The binder covers a patch of an EAL domain-containing protein from Escherichia where strands and a helix present hydrophobic side chains beside loops rich in acidic residues.

Target sequence: MEVIYIVEPIISTSTNKLIAVEVLSRFYSNEGAILSTQKVLGIFTSKMKINLLKSQLNTIIKYKYFFECHNILCSINVDYDTCLYIYGNKQIQELLINNKFIAIEISENYPDLSDEDYIISFLLTLTDNVWLDDFGNGNATMVMTPTY

The binder is a nanobody with binding loops CDR1, CDR2 and CDR3, numbered sequentially rather than by an antibody scheme.

Starting sequence: QVQLQESGGGLVQAGGSLRLSCAASGSKFRTYTAGWYRQAPGKEREFVAGINSFGETNYADSVKGRFTISRDNAKNTVYLQMNSLKPEDTAVYYCAVTRLILRSGLLRKPERYKYWGQGTQVTVSS

The predicted pose of the binder on its target:
């Protein structure tokens, strides 16, 4: 199984400018067939999700100057287990503090999604760019697959 | 630690217009999500409109096409332009914000908004 990262652009409705990208993972079989992202992530252990986070962050950092020069945010999707890992990992915390262009997107199915939540409040000390989406509601977001 | 001050409420005849303003304290307003809610006597508080820092908006079906939410980050202010007002729009209107960037249907969820104003009365006469 092979993973690649794609980005989905987010355009400001007031300026019509690119303001952010959302990083998405695409999983392929050894034969090159695209796999269901939901099914693949559904069988991931906590360790596998953490390794995916680290891989995403290492990839995103290679483009730091692009994001900062153009003032464009780059979001990563995290679940509750990944938030707990960030809470306990100072190296990832320092990376997020030093790279403010990285936004943290949390699914709505995270328990106690508010800015008074203990974990969420901690993430807001690292960055102002903490997003919530109704990811678990089954509504499809139109996915555009830009070429890196 | 965010304080909100609503203004612009009052008495207006049906078919008329009002513009509500909500001034927010705090240097991080640019990243806030803001919403308007209303509560008529004897009814539950209901969602009216929401806007996040990306300019993504969401409206209650009852106000679509008549109300417009907007924001001015330089003035730390969110607005609700209310046109074609009906007696059913009579309520106390509350501004609400959160530091989280709420997307899509989450703009409707009152439990996601941490800071609330005291409200401004809108009365629409028939």
């Amino acid at each position: 199984m092979e993973v690649i990262y794609i980005v989905e652009p987010i355009i400001s409705t007031s300026t019509n400018k690119l303001i952010a990208v959302e990083v998405l993972s695409r999983f392929y079989s050894n034969e090159g067939a695209i796999l269901s992202t939901q099914k693949v992530l559904g069988i991931f252990t906590s360790k596998m999700k953490i390794n995916l986070l680290k891989s995403q962050l290492n990839t995103i950092i290679k483009y730091k100057y692009f994001f900062e020069c153009h003032n464009i945010l780059c979001s990563i999707n995290v679940d509750y287990d990944t938030c707990l890992y960030i809470y306990g990992n100072k190296q990832i915390q320092e990376l997020l503090i030093n790279n403010k262009f990285i936004a943290i997107e949390i699914s709505e199915n995270y328990p106690d999604l508010s800015d008074e939540d203990y974990i969420i409040s901690f993430l807001l000390t690292l960055t102002d760019n903490v997003w919530l989406d109704d990811f678990g509601n089954g509504n499809a977001t139109m996915v555009m697959t830009p070429t890196y | 630690q965010v304080q909100l001050q609503e203004s612009g409420g009052g008495l207006v005849q049906a078919g008329g217009s009002l513009r509500l303003s909500c001034a927010a304290s705090g240097s991080k307003f640019r990243t806030y999500t803001a919403g308007w809610y209303r509560q008529a006597p004897g009814k539950e508080r209901e969602f009216v409109a929401g806007i996040n820092s990306f300019g993504e908006t969401n409206y209650a079906d009852s106000v679509k096409g008549r109300f417009t939410i907007s924001r001015d980050n330089a003035k730390n202010t969110v607005y609700l332009q209310m046109n074609s007002l009906k007696p059913e729009d009579t309520a106390v209107y509350y501004c609400a914000v959160t530091r989280l960037i709420l997307r899509s249907g989450l703009l409707r969820k009152p439990e996601r908004y941490k800071y609330w104003g005291q409200g401004t009365q809108v009365t629409v006469s028939s």

All structures and binding effects described here are computed predictions, with no laboratory measurement behind them. Each step mutates the working design, the best so far, and is compared with it.

## Step 1

Q: What does I101V do in CDR3?

A: It is expected to enhance affinity, and it enters the working design. Like isoleucine, valine forms backbone hydrogen bonds with target V130 and L132 and rests against target W131. Both residues suit an extended backbone. Elsewhere, binder R103 gains a salt bridge to target E105, while binder R112 loses its bridge to target E108. These contacts do not clearly explain the gain.

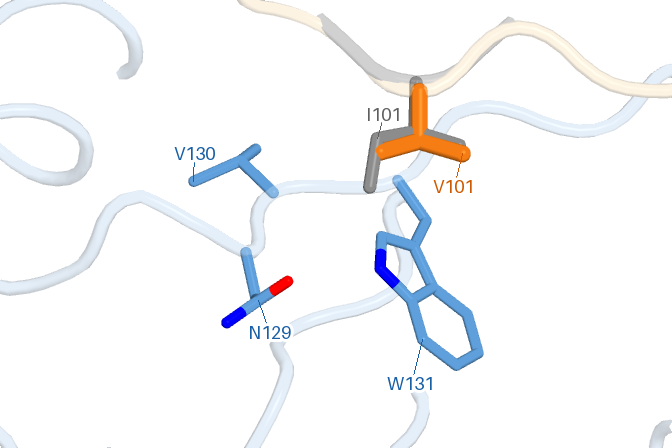
I101V beside target N129, V130 and W131, with the old side chain gray, the new one orange and target residues blue. In every panel, a dashed line is a polar contact in that particular model; a bond that most other predictions lack is treated as absent in the text.

## Step 2

Q: How do L100F, R103A and L106Q fare together in CDR3?

A: Predicted binding is much weaker. Phenylalanine reaches more target residues, but the pose shifts. Alanine gives up arginine's salt bridges to target E105 and D133 and its backbone pairing with target L132. Glutamine trades leucine's packing for hydrogen bonds to target D133 and D134. Lost charge pairing may contribute, though no mutation is isolated.

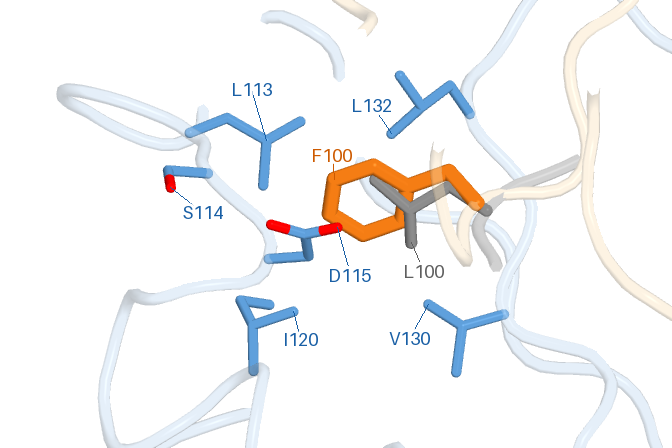
L100F with target L113, S114, D115, I120, V130 and L132.

## Step 3

Q: What follows from F54K and G55E in CDR2, with R112S in CDR3?

A: The modelled interface deteriorates sharply. F54 lies against target I10, I19 and W131, a hydrophobic patch poorly suited to charge, whereas lysine hydrogen-bonds to target N129. Position 55 moves its backbone hydrogen bond from target T13 to S14, and serine loses arginine's bond to the target L113 backbone. The pose shifts, and any of the mutations could be responsible.

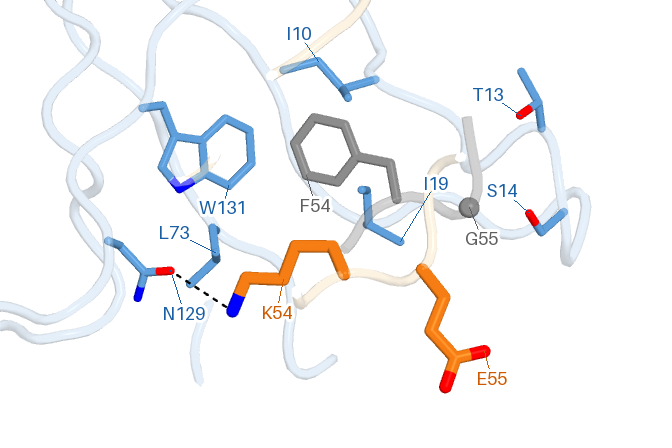
F54K and G55E with target I10, T13, S14, I19, N129 and W131.

## Step 4

Q: What is the effect of T98I, at the start of CDR3?

A: It is expected to reduce affinity. Threonine hydrogen-bonds to target D115, while isoleucine has no hydroxyl and makes no lasting target contact. Losing this bond is the likely cost, although binder K114 also loses its packing against that aspartate.

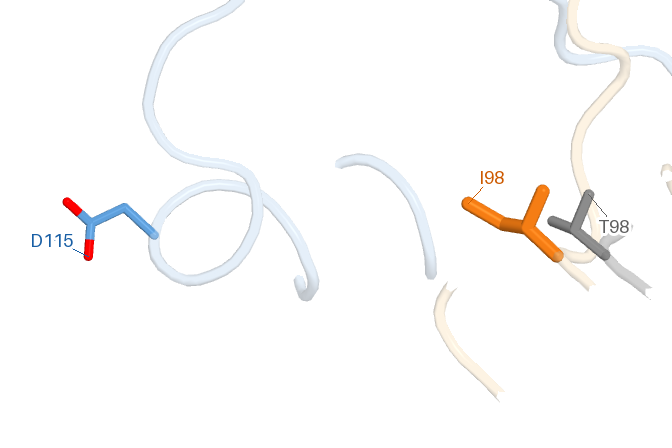
T98I beside target D115.

## Step 5

Q: What happens with L100H and R103Y in CDR3?

A: Predicted binding is far weaker. The binder cannot be placed reliably, so its new contacts are unknown. In the working design, L100 touches target D115 and V130, and R103 pairs with target E105 and D133. Added polarity at 100 or lost charge at 103 could each hurt.

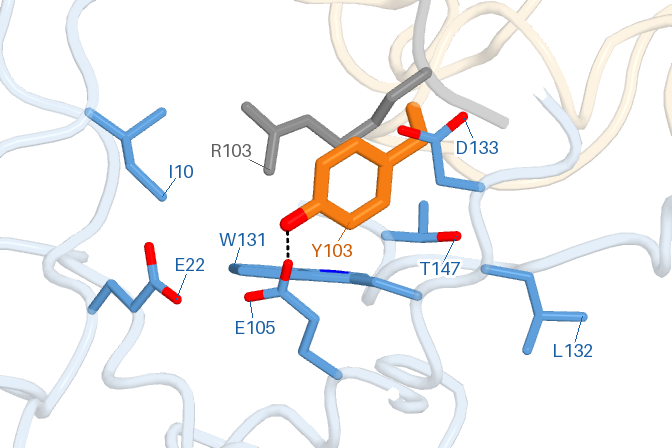
R103Y with target I10, E22, E105, W131, L132 and D133.

## Step 6

Q: How does the design respond to S104G and R112E in CDR3?

A: The modelled interface deteriorates greatly, leaving the pose uncertain. Beforehand, S104 only grazes target D133, D134 and N137, while R112 bonds to the target L113 backbone. Glycine may loosen the loop, and glutamate brings negative charge toward an acidic surface, but their effects cannot be separated.

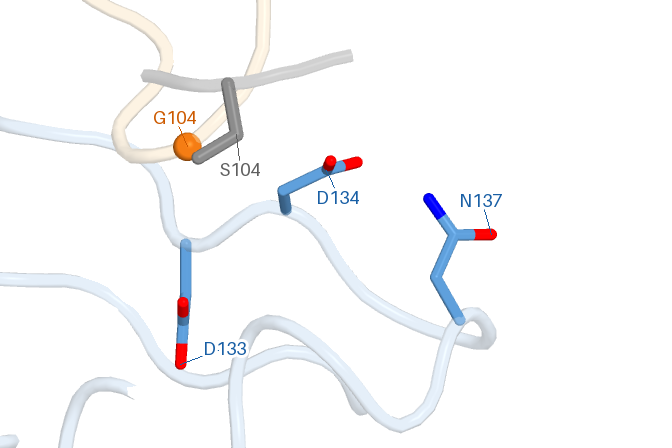
S104G near target D133, D134 and N137.

## Step 7

Q: What does F54M do in CDR2?

A: Predicted binding is about the same, so F54 stays. Methionine keeps contact with target I19 and W131 and exchanges target I10 for L73. This patch apparently accepts a hydrophobic side chain without an aromatic ring.

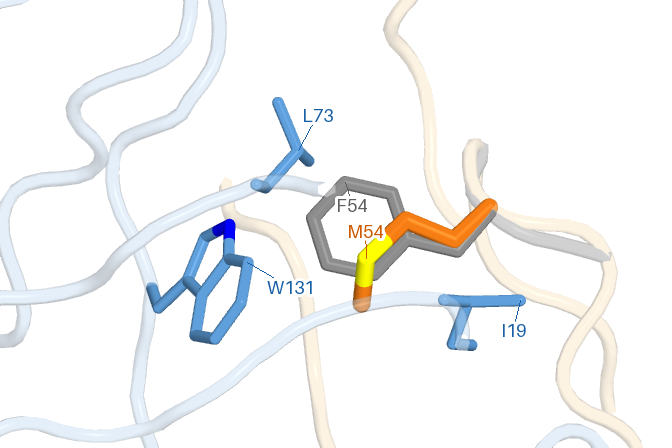
F54M with target I19, L73 and W131, the old binder laid onto the new pose.

## Step 8

Q: How does L102H fare in CDR3?

A: It is expected to reduce affinity greatly. Both residues lie against target L132, so the contacts alone do not explain the drop. One possibility is that polar histidine is a poorer partner for that hydrophobic side chain.

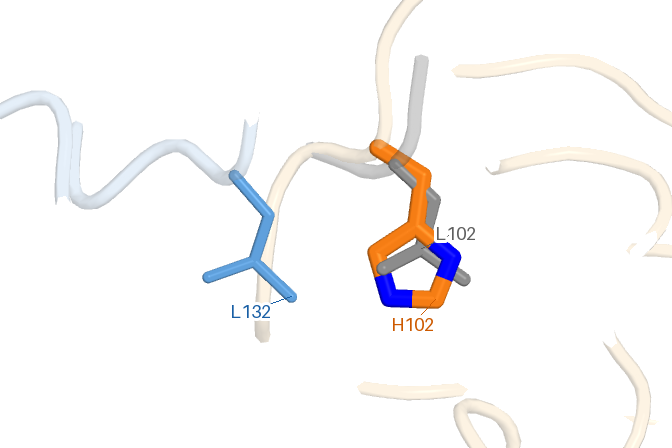
L102H beside target L132.

## Step 9

Q: What comes of combining V101F, R103I and L106I in CDR3?

A: Predicted binding is much weaker, and no dependable pose emerges. The original residues run along target V130 to D134, with binder positions 101 and 103 pairing backbone to backbone. Extra bulk at 101, lost charge at 103 or altered branching at 106 might upset this fit.

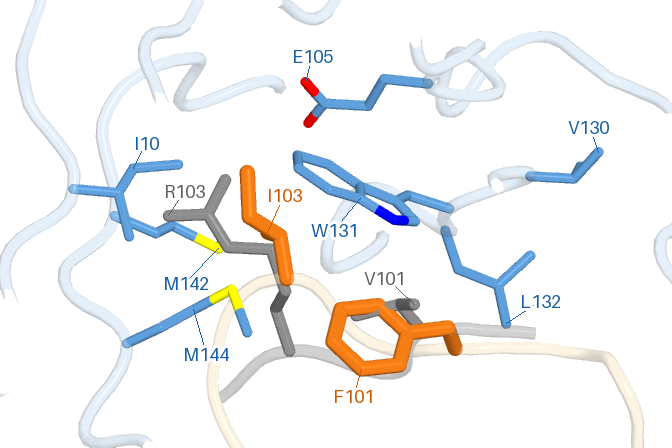
R103I and V101F with target I10, E105, V130, W131 and L132.

## Step 10

Q: What is the effect of G55T in CDR2?

A: The modelled interface holds roughly level, and G55 stays. Glycine's backbone hydrogen bond to target T13 gives way to a threonine bond to target S14, apparently an even trade.

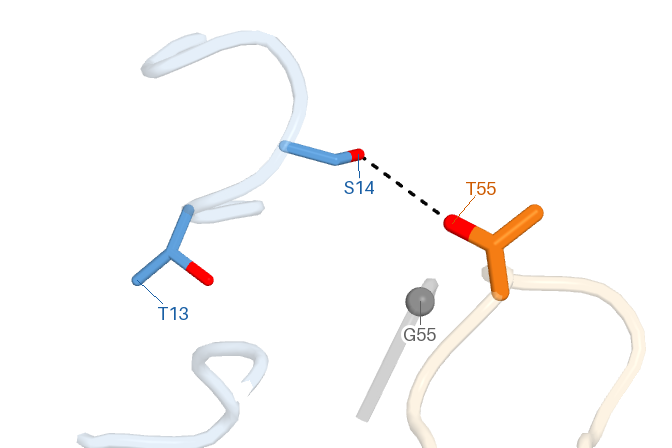
G55T beside target T13 and S14.

## Step 11

Q: What happens with T98N in CDR3?

A: Predicted binding is weaker. Although polar, asparagine loses the hydrogen bond to target D115, just as isoleucine does. New salt bridges from binder R30 to target D128 and binder R99 to target D115 do not compensate. The position seems to need threonine's particular geometry as well as polarity.

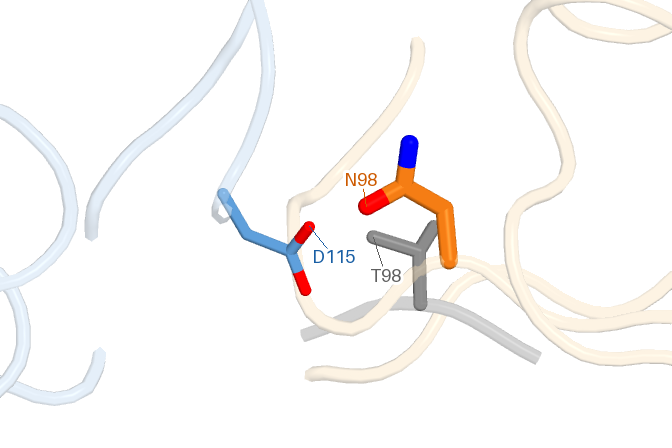
T98N beside target D115.

## Step 12

Q: How does the design respond to F54L in CDR2?

A: The modelled interface improves, and L54 joins the working design. Leucine retains contact with target I19 and W131 but no longer reaches target I10. No new contact explains the gain, though the smaller hydrophobic side chain may settle more easily here.

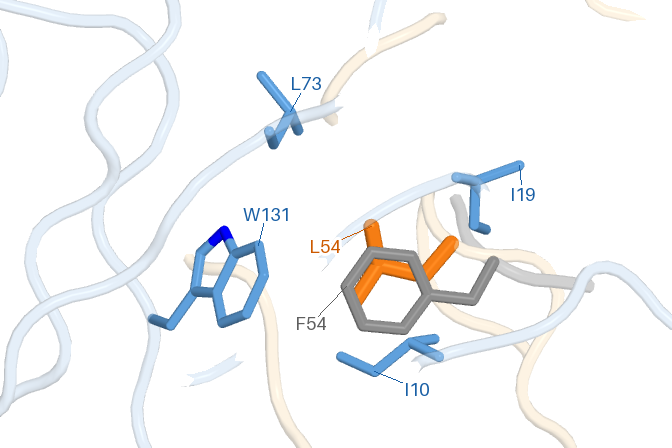
F54L with target I10, I19, L73 and W131.

## Step 13

Q: What follows from L102V and K114N in CDR3?

A: Predicted binding is stronger, and both mutations are carried forward. Valine stays hydrophobic but only brushes target L132. Where lysine lies against target E116, asparagine hydrogen-bonds to target S114 and touches target D115. Binder R99 also gains hydrogen bonds with that aspartate. A closer fit to this polar loop may be the reason, but neither mutation is tested alone.

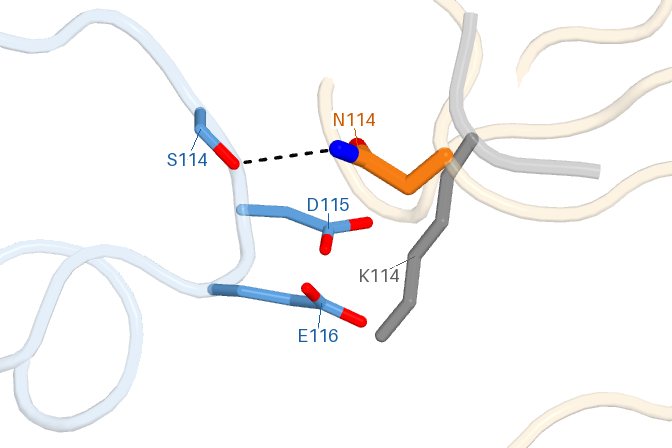
Binder K114N with target S114, D115 and E116.

## Step 14

Q: How do T31S and A34V in CDR1 fare with R99K in CDR3?

A: Together they are expected to enhance affinity, and all are kept. Serine adds a hydrogen bond to target D128, which threonine merely touches. Position 34 has no persistent target contact before or after. Lysine keeps arginine's packing against target D115 and L124 but loses the salt bridge to D115, while binder N114 gains a hydrogen bond there. The new bonds may help, though credit belongs to the set.

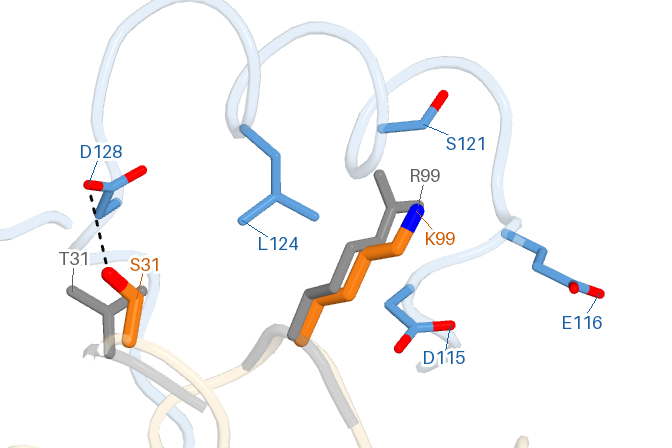
R99K and T31S with target D115, E116, S121, L124 and D128.

## Step 15

Q: What comes of L54F in CDR2 with G105D and L106F in CDR3?

A: The modelled interface deteriorates severely. F54 touches more of the hydrophobic patch but reverses step 12. Aspartate makes no stable contact and may be repelled by target D134, which glycine skims. Of leucine's partners, target L132, D133 and D134, F106 keeps only D133. Binder R103 also loses its backbone pairing with target L132, so several causes are possible.

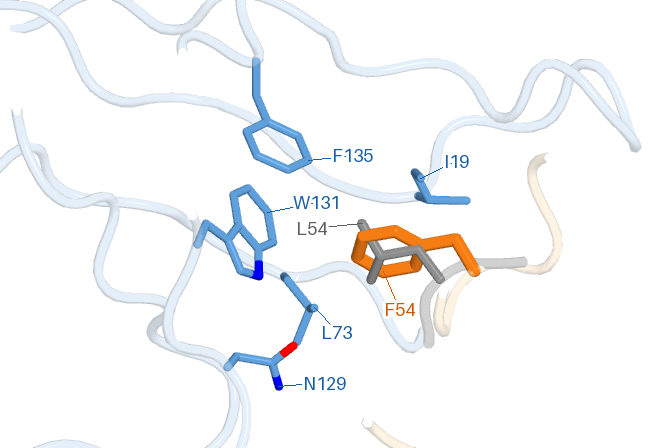
L54F with target I19, L73, N129, W131 and F135.

## Step 16

Q: What do S31G in CDR1 and L54Q in CDR2 do?

A: They are expected to reduce affinity greatly, and the resulting pose is too uncertain to read. Glycine lacks the hydroxyl that S31 offers target D128, and glutamine puts a polar amide where leucine meets target W131. Either change could contribute.

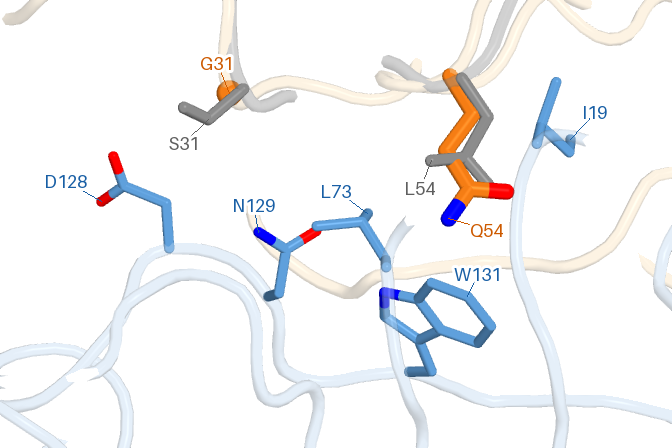
L54Q and S31G with target I19, L73, D128, N129 and W131, the variant laid onto the earlier design's pose.

## What this target wants

The best design comes from step 14 and carries T31S, A34V, F54L, R99K, I101V, L102V and K114N. Its predicted binding is far stronger than the starting design's, and its interface is modelled with confidence.

Final sequence: QVQLQESGGGLVQAGGSLRLSCAASGSKFRSYTVGWYRQAPGKEREFVAGINSLGETNYADSVKGRFTISRDNAKNTVYLQMNSLKPEDTAVYYCAVTKLVVRSGLLRKPERYNYWGQGTQVTVSS

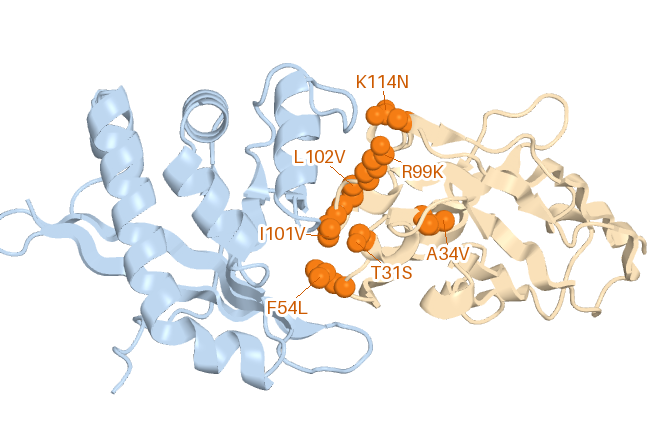
The final complex, with the target pale blue, the binder pale orange and side chains that differ from the start as orange spheres.

The predictions favor a CDR3 that pairs its backbone with target V130 and L132 through binder positions 101 and 103. Around this pairing they favor aliphatic side chains, namely binder L100, V101, V102 and L106, with binder R103 supplying positive charge opposite target D133. In CDR2, leucine at 54 suits target W131 best among the residues tried.

At the target's loops, the predictions favor well-placed hydrogen bonds: binder T98 and N114 to target D115, binder S31 to target D128, and binder R112 to the target L113 backbone.

Single mutations argue against histidine at binder position 102 and isoleucine or asparagine at 98. With less certainty, because the mutations come in groups, the predictions also disfavor polar residues at 54, loss of R103 or L106, and new acidic side chains at 55, 105 or 112 facing this already acidic target.